User: The target is a TIGR02301 family protein from a Hyphomicrobiales bacterium. Its site is a mostly helical surface that mixes nonpolar and charged side chains.

Target sequence: MKVRSLWLASLLLGAALSLPATVSSAQLVEKSYGDRLLRLAEILGAIHHLRDICGANEGQLWREKMLEMLEAEAPPGQFRARLIAAFNNGFRGYRRTYSSCTASAKTAENRFLTEGSELATGLTDTLAASLAEAEDEGGSSAQ

Starting minibinder, 64 residues: MSERERLARALIVYGLLAVELASLGGDDASGRERAFDERLAYMLANDPAFRRYYDEVMRRRRRR

Co-folded model of the target and the binder:
């Protein structure tokens, strides 16, 4: 089975006891699941505005997607509030910058669609790995 | 309600979102539904985890 990579390299190095440089700004720090959710929420907010000014006529579609995300994650307390704030920050940030459907607004939209799709795919992959682990644990040896 | 069920729901939510976002990137919104259907069919055929949970999750969701 093909293993998604960067963690294997970290595993080999992480055995060293000395405080690894991972505390400092060494290489790319692995993005937490929560950080990926925050970025995705921000992207949905940006997409909500950019598509609206370009005439997609989608109403509240992207807020509904955000709500589905919140329902699936059921995040408590402050993290729920942070996800909502990320969405609103993406929306307000792009509303302030783009008031009409210019070529640059469409370019920004396409970049966010690509990044958002990649983030969502990565979350799906992470969850599939967690489900595979749960199934192996549940179905493992009686003997 | 169980941890497995929660993970499966999230997997489907993000898988469908990934398909939707990708279906908008190359085409006009007018072709969006066909692009979505084609990408979803591809994902169901090529992602065993997604396929395994898709019918269970979509049937149990009471939202229309």
């Amino acid at each position: 089975m093909k293993v998604r990579s960067l963690w294997l390299a970290s595993l080999l190095l992480g055995a060293a006891l000395s405080l690894p440089a991972t505390v400092s700004s060494a290489q790319l720090v692995e993005k937490s699941y929560g950080d990926r959710l925050l970025r995705l929420a921000e992207i949905l907010g940006a997409i909500h505005h950019l598509r609206d000014i370009c005439g997609a006529n989608e109403g509240q579609l992207w807020r509904e997607k955000m709500l589905e995300m919140l329902e699936a994650e059921a995040p408590p307390g402050q993290f729920r509030a942070r996800l909502i704030a990320a969405f609103n920050n993406g929306f307000r940030g792009y509303r302030r910058t783009y008031s009409s459907c210019t070529a640059s607004a469409k370019t920004a939209e396409n970049r966010f669609l690509t990044e958002g799709s990649e983030l969502a795919t990565g979350l799906t992959d992470t969850l599939a790995a967690s489900l595979a682990e749960a199934e192996d644990e549940g179905g493992s040896s009686a003997q | 309600m169980s941890e497995r069920e929660r993970l499966a729901r999230a997997l489907i939510v993000y898988g469908l979102l990934a398909v939707e976002l990708a279906s908008l990137g190359g085409d006009d919104a007018s072709g969006r539904e066909r692009a979505f259907d084609e990408r979803l069919a591809y994902m169901l055929a090529n992602d065993p985890a997604f396929r395994r949970y898709y019918d269970e999750v979509m049937r149990r969701r009471r939202r229309r």

How do they meet?

Expert: All structures and effects on binding here are computed, not measured. The binder's first helix supplies most contacts, running from target L131 past L127 to W62. Binder E20 and R61 form salt bridges with target K65 and E68, respectively.

User: Step 1 changes the binder's V to M at position 13 and M to L at position 43. What happens?

Expert: Predicted binding is about the same, so the starting design remains the incumbent, the best so far and the basis for the next mutations. In helix 1, M13 trades valine's contacts with target E68 and A72 for M69. In helix 2, L43 newly reaches target L131, with no net benefit.

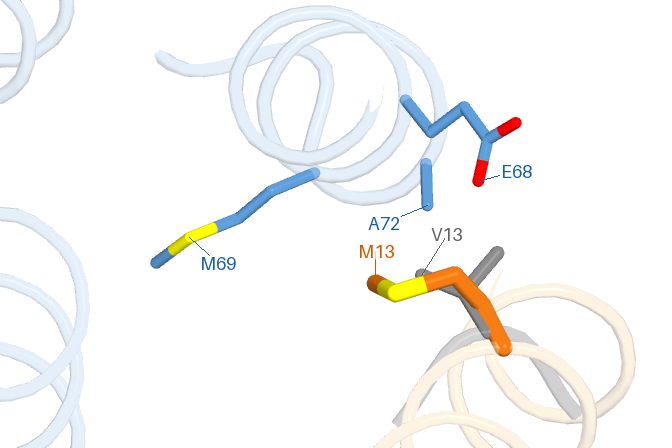
V to M at position 13, with the old side chain gray, the new one orange, and target E68, M69 and A72 blue. The close-ups each come from a single predicted structure, whose polar contacts are dashed; a bond that most other predictions lack is treated as absent in the text.

User: What about G to D at position 26 and Y to R at position 53?

Expert: The pair is computed to be unfavorable. Loop position 26 has no lasting target contact either way, while R53 in helix 3 gains packing against target L131 and a salt bridge to E135. These contacts do not explain the decline.

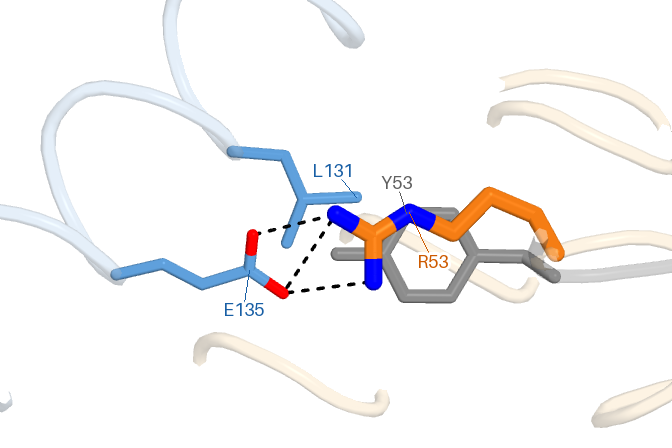
Y to R at position 53, with target L131 and E135.

User: Step 3 is L to E at position 11 and Y to R at position 14. How does it fare?

Expert: It is predicted to bind more weakly. Binder L11 lies against target T124, L127 and A128, whereas glutamate keeps only L127. R14 forms a salt bridge with target E73 but gives up tyrosine's contacts with L37, L40, M69 and L127. Charges probably suit this largely nonpolar patch poorly.

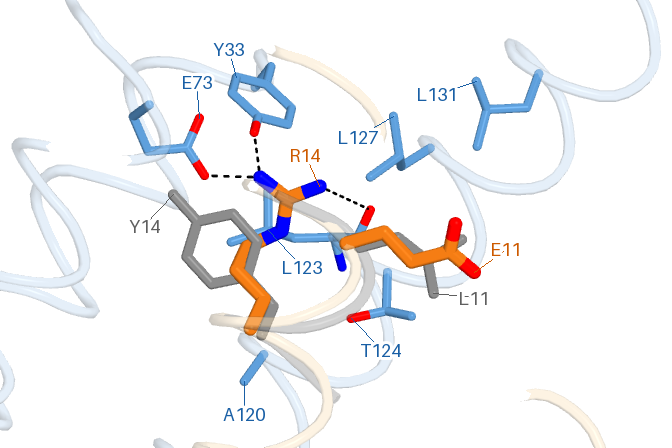
L to E at position 11 and Y to R at position 14, with target Y33, E73, L123 and L127.

User: And A to M at position 8 with L to T at position 11?

Expert: The modelled interaction gets weaker. M8 settles against target L131, but T11 only grazes the three residues that leucine covers. The shorter, more polar threonine may leave that surface underfilled.

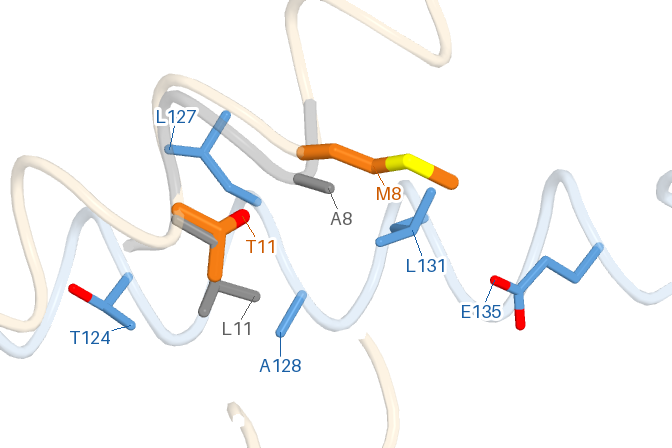
A to M at position 8 and L to T at position 11, with target T124, L127, A128 and L131.

User: What comes of M to R at position 43 and R to F at position 52?

Expert: Predicted binding hardly changes, and the incumbent stays. Neither original residue holds a target contact. R43 merely brushes target T124, and F52 in helix 3 remains unengaged.

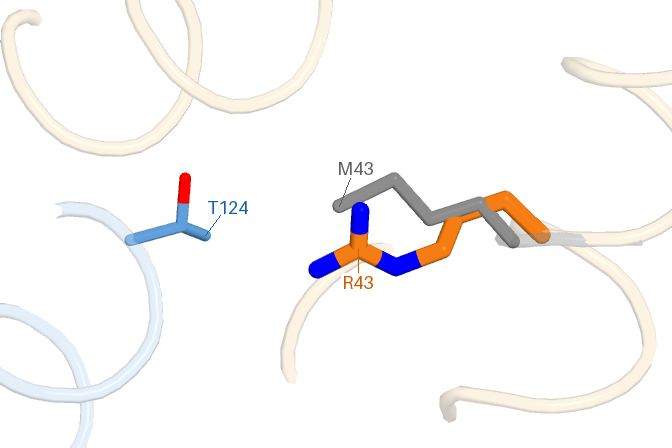
M to R at position 43, with target T124.

User: Step 6 makes R to Q at position 6 and R to E at position 32. What is the result?

Expert: The variant is a comparable predicted binder and is not kept. R6 skims target A72 and E73, while glutamine hydrogen bonds to the E73 backbone. E32 in helix 2 gains only a glancing contact with target S117.

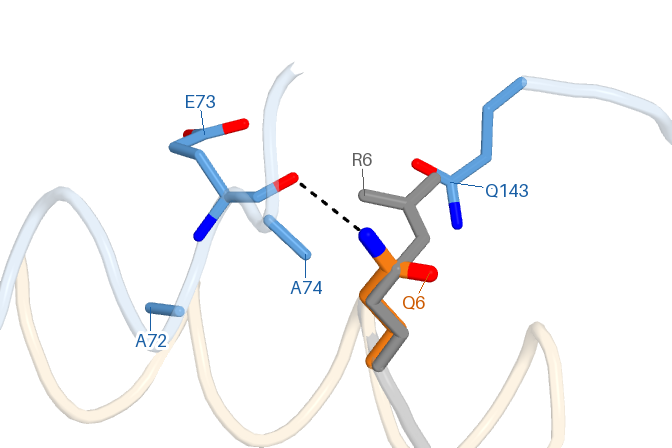
R to Q at position 6, with target A72, E73 and A74.

User: How about A to V at position 10 and R to Y at position 61?

Expert: This is a poorer predicted binder. V10 keeps target L127 and adds A72 and E73. In helix 3, Y61 replaces the salt bridge to target E68 with a hydrogen bond to K65. Either the lost charge pair or crowding at position 10 could be responsible.

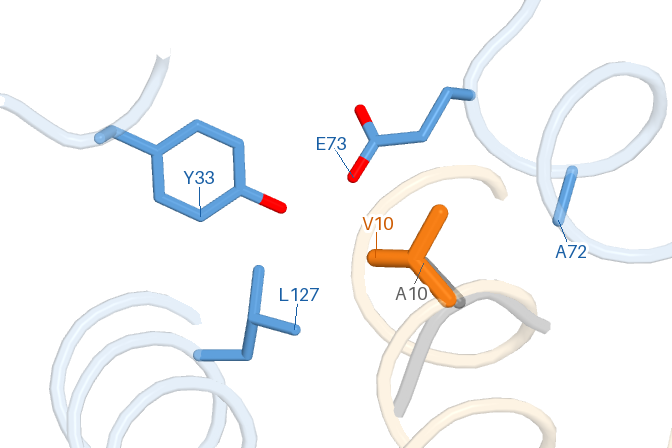
A to V at position 10, with target A72, E73 and L127.

User: And G to S at position 25 with D to E at position 37?

Expert: The computed effect is neutral, so neither carries forward. At the end of helix 1, serine rests against target L113, which glycine scarcely reaches. Position 37 stays out of the interface.

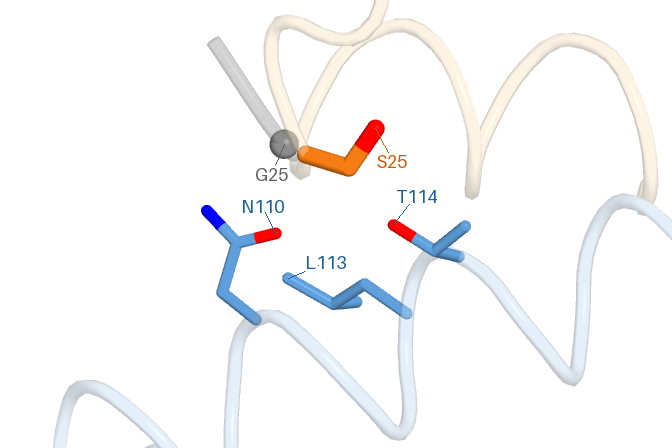
G to S at position 25, with target N110, L113 and T114.

User: Step 9 is L to M at position 11 and R to K at position 61. What follows?

Expert: The modelled interaction holds level, leaving the incumbent in place. Both mutations conserve the chemistry. Methionine covers target T124, L127 and A128 as leucine does, and lysine retains the salt bridge to target E68, though near the like charge of K65.

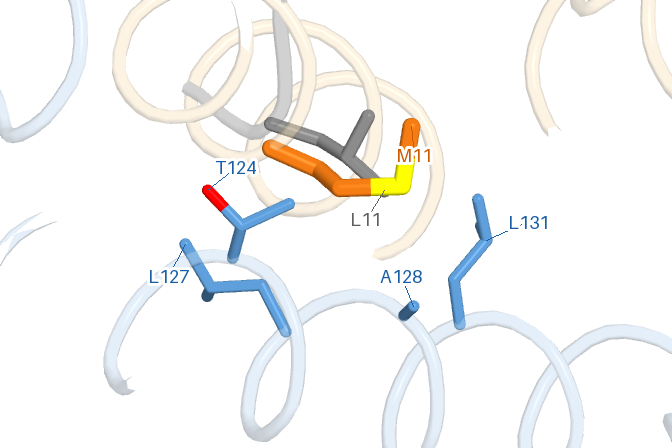
L to M at position 11, with target T124, L127 and A128.

User: What do Y to V at position 14 and G to T at position 25 do?

Expert: The design is predicted to bind more tightly and becomes the incumbent. V14 keeps target L123 and L127 and adds A120, giving up tyrosine's reach to L37, L40 and M69 and its hydrogen bond to E73. T25 meets target L113, and binder F36 now contacts target T124. A smaller residue at 14 may let the helices seat better, but threonine could also contribute.

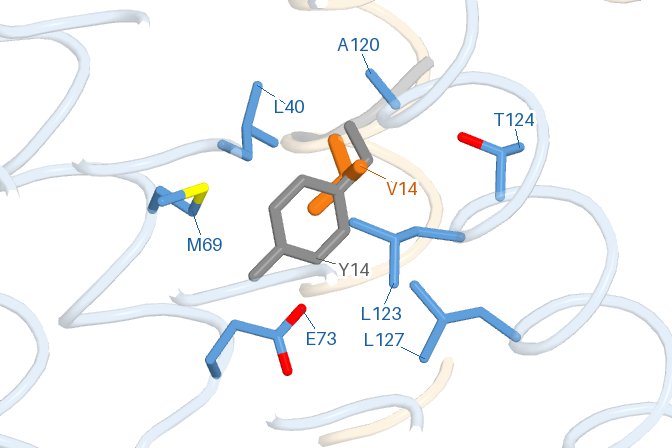
Y to V at position 14, with target M69, E73, A120, L123 and L127.

User: On that incumbent, what about L to M at position 7 and L to V at position 17?

Expert: Together they are computed to be unfavorable. M7 adds target L127 to its contacts with S130 and L131, while V17 exchanges target L44 and K65 for M69. The backbone hydrogen bond from binder G15 to target T124 disappears, suggesting that helix 1 sits less well.

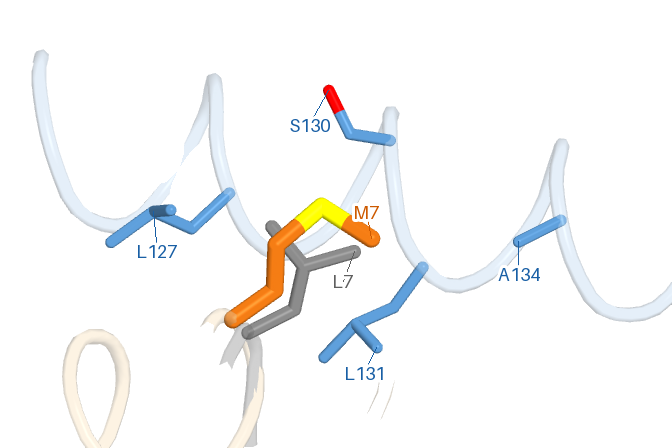
L to M at position 7, with target L127, S130 and L131.

User: Step 12 combines V to M at position 13 with V to Y at position 14. How does it compare?

Expert: It is predicted to bind worse. M13 loses target A72. Tyrosine recovers its earlier contacts, including the hydrogen bond to target E73, but binder F36 leaves target T124. The ring's bulk may cost packing elsewhere.

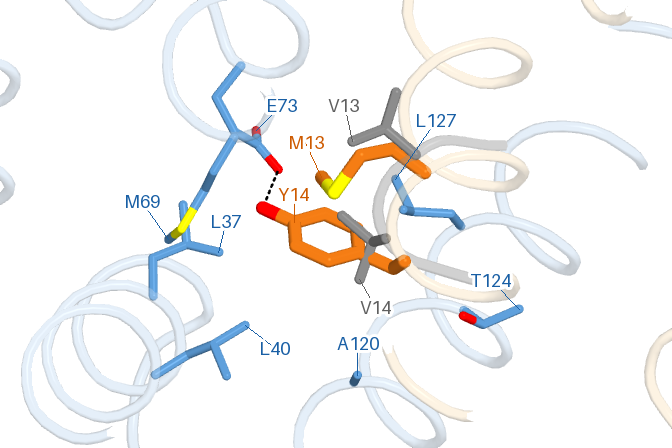
V to M at position 13 and V to Y at position 14, with target L37, L40, M69 and E73.

User: What if V to Y at position 14 comes with A to N at position 8?

Expert: The modelled interaction again gets weaker. N8 touches target L131 as alanine does, and tyrosine reaches target L37, L40 and E73, but binder G15 and F36 both lose target T124. Two declines sharing tyrosine suggest that valine fits better, although neither isolates it.

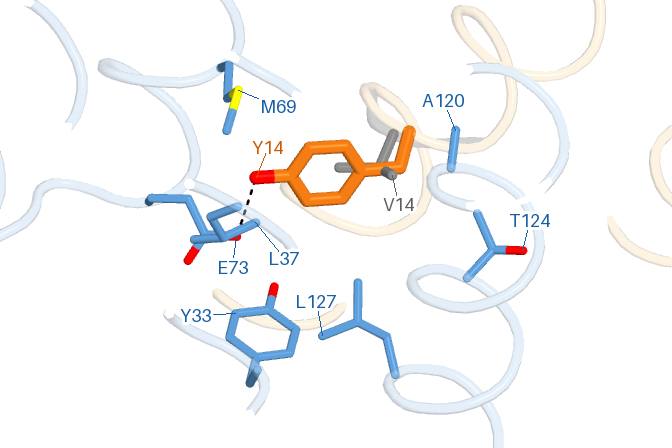
V to Y at position 14, with target L37, M69, E73 and T124.

User: And A to K at position 10 with I to A at position 12?

Expert: That gives a far poorer predicted binder. K10 keeps target L127 and gains a salt bridge to E73, yet binder L11 loses target A128, and binder A18 loses its backbone hydrogen bond to target S117. Position 12 has no stable target contact either way. Lysine may crowd the interface, or isoleucine may be supporting the binder's own fold.

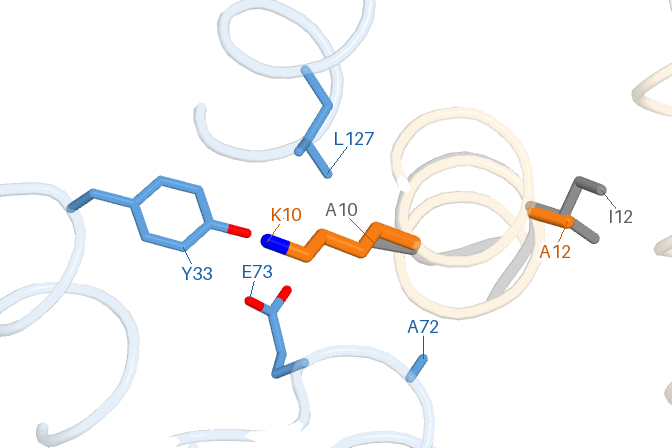
A to K at position 10 and I to A at position 12, with target A72, E73 and L127.

User: Step 15 makes A to N at position 18 and L to N at position 21. What happens?

Expert: The variant is predicted to bind far more weakly. In the incumbent, A18 sits against target A120, and L21 against target W62, G116 and S117. The variant cannot be placed reliably, so its contacts are unknown. Burying two polar amides in this close-fitting stretch is plausibly costly.

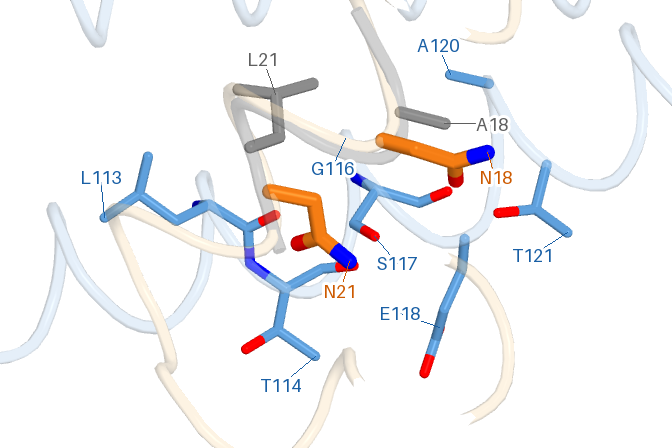
A to N at position 18 and L to N at position 21, overlaid on the incumbent's pose, with target G116, S117 and A120.

User: What about A to W at position 18 and E to G at position 20?

Expert: These are computed to be strongly unfavorable. W18 keeps target A120 and hydrogen bonds to T121, but lacks alanine's backbone bond to S117. G20 loses the salt bridge to target K65, and binder G15, F36 and R39 also lose contacts. Tryptophan may wedge the surfaces apart, while glycine may loosen the helix.

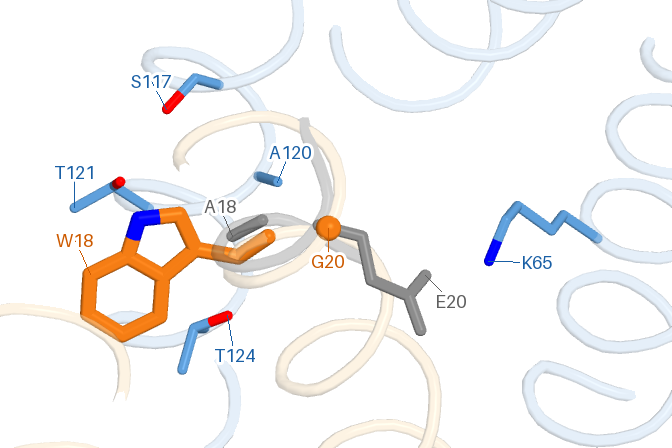
A to W at position 18 and E to G at position 20, with target K65, S117, A120 and T121.

User: How do L to A at position 17 and R to W at position 64 fare?

Expert: The modelled interaction gets stronger, and both mutations enter the incumbent. A17 gives up leucine's contacts with target L44 and K65 and just grazes A120. At the binder's C terminus, arginine only brushes target E64, whereas tryptophan lies across L61, E64, K65 and E68. Its broad ring probably covers the leucine and the nonpolar stems of the charged side chains.

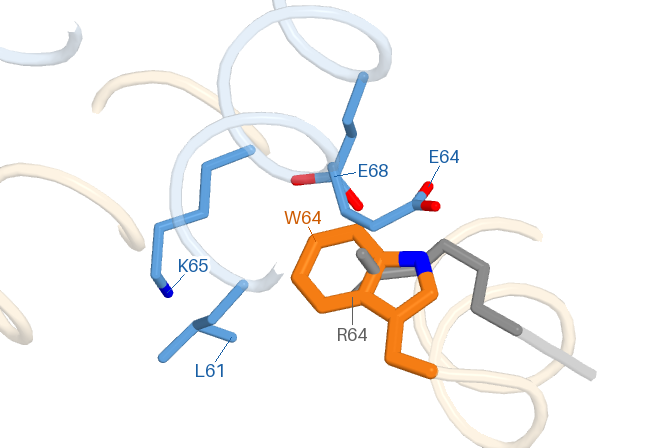
R to W at position 64, with target L61, E64, K65 and E68.

User: Step 18 is V to L at position 13 and W to R at position 64. What is the outcome?

Expert: It is predicted to bind much worse, so the incumbent stands. R64 keeps none of tryptophan's contacts, and L13 retains target E68 and A72 but loses M69. This supports a role for W64, though the larger residue at 13 may share the blame.

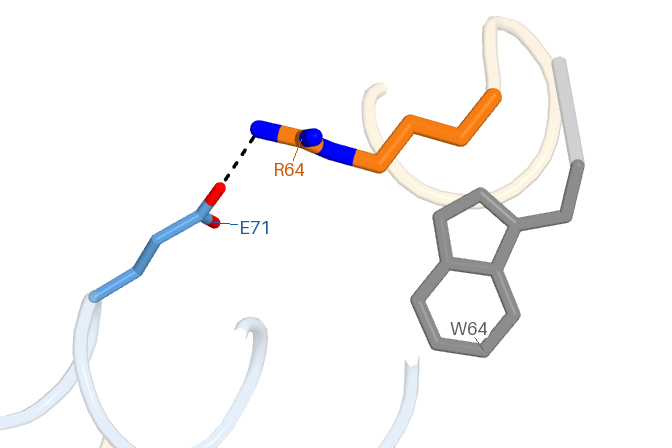
W to R at position 64, with the incumbent overlaid on the variant's pose beside target E71.

User: Which design comes out best overall?

Expert: The design from step 17, a better predicted binder than the start: MSERERLARALIVVGLAAVELASLTGDDASGRERAFDERLAYMLANDPAFRRYYDEVMRRRRRW

It carries Y to V at position 14, L to A at position 17, G to T at position 25 and R to W at position 64. Its interface is modelled with confidence.

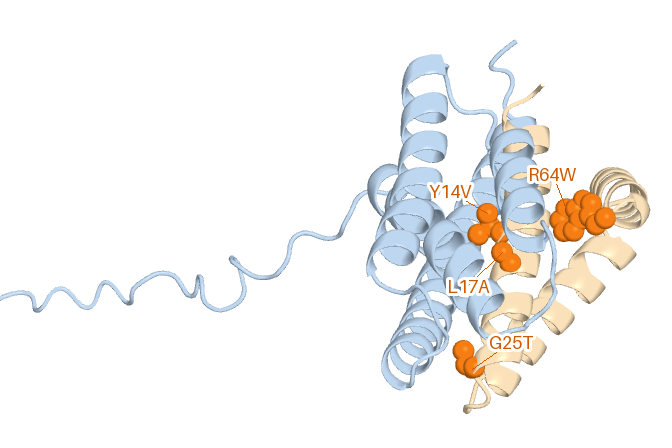
The final complex, with the target pale blue, the binder pale orange and side chains that differ from the start as orange spheres.

User: So what does this target want from a binder?

Expert: The predictions favor a closely seated first helix with a nonpolar face. That means leucine or methionine at 11 against target T124, L127 and A128, compact valines at 13 and 14, and alanines at 10, 17 and 18. Binder L21 and L24 cover target W62, and T25 meets target L113.

Around this core, they favor an aromatic ring at 64 over target L61 and its neighbors, an acid at 20 facing target K65, and a base at 61 facing target E68. Because the mutations come in pairs, these individual preferences are inferences.

They disfavor polar replacements at 11 and 21, arginine at 14, added bulk at 10 or 18, and glycine at 20. A new salt bridge does not ensure tighter predicted binding, particularly when nearby packing or backbone hydrogen bonds are lost.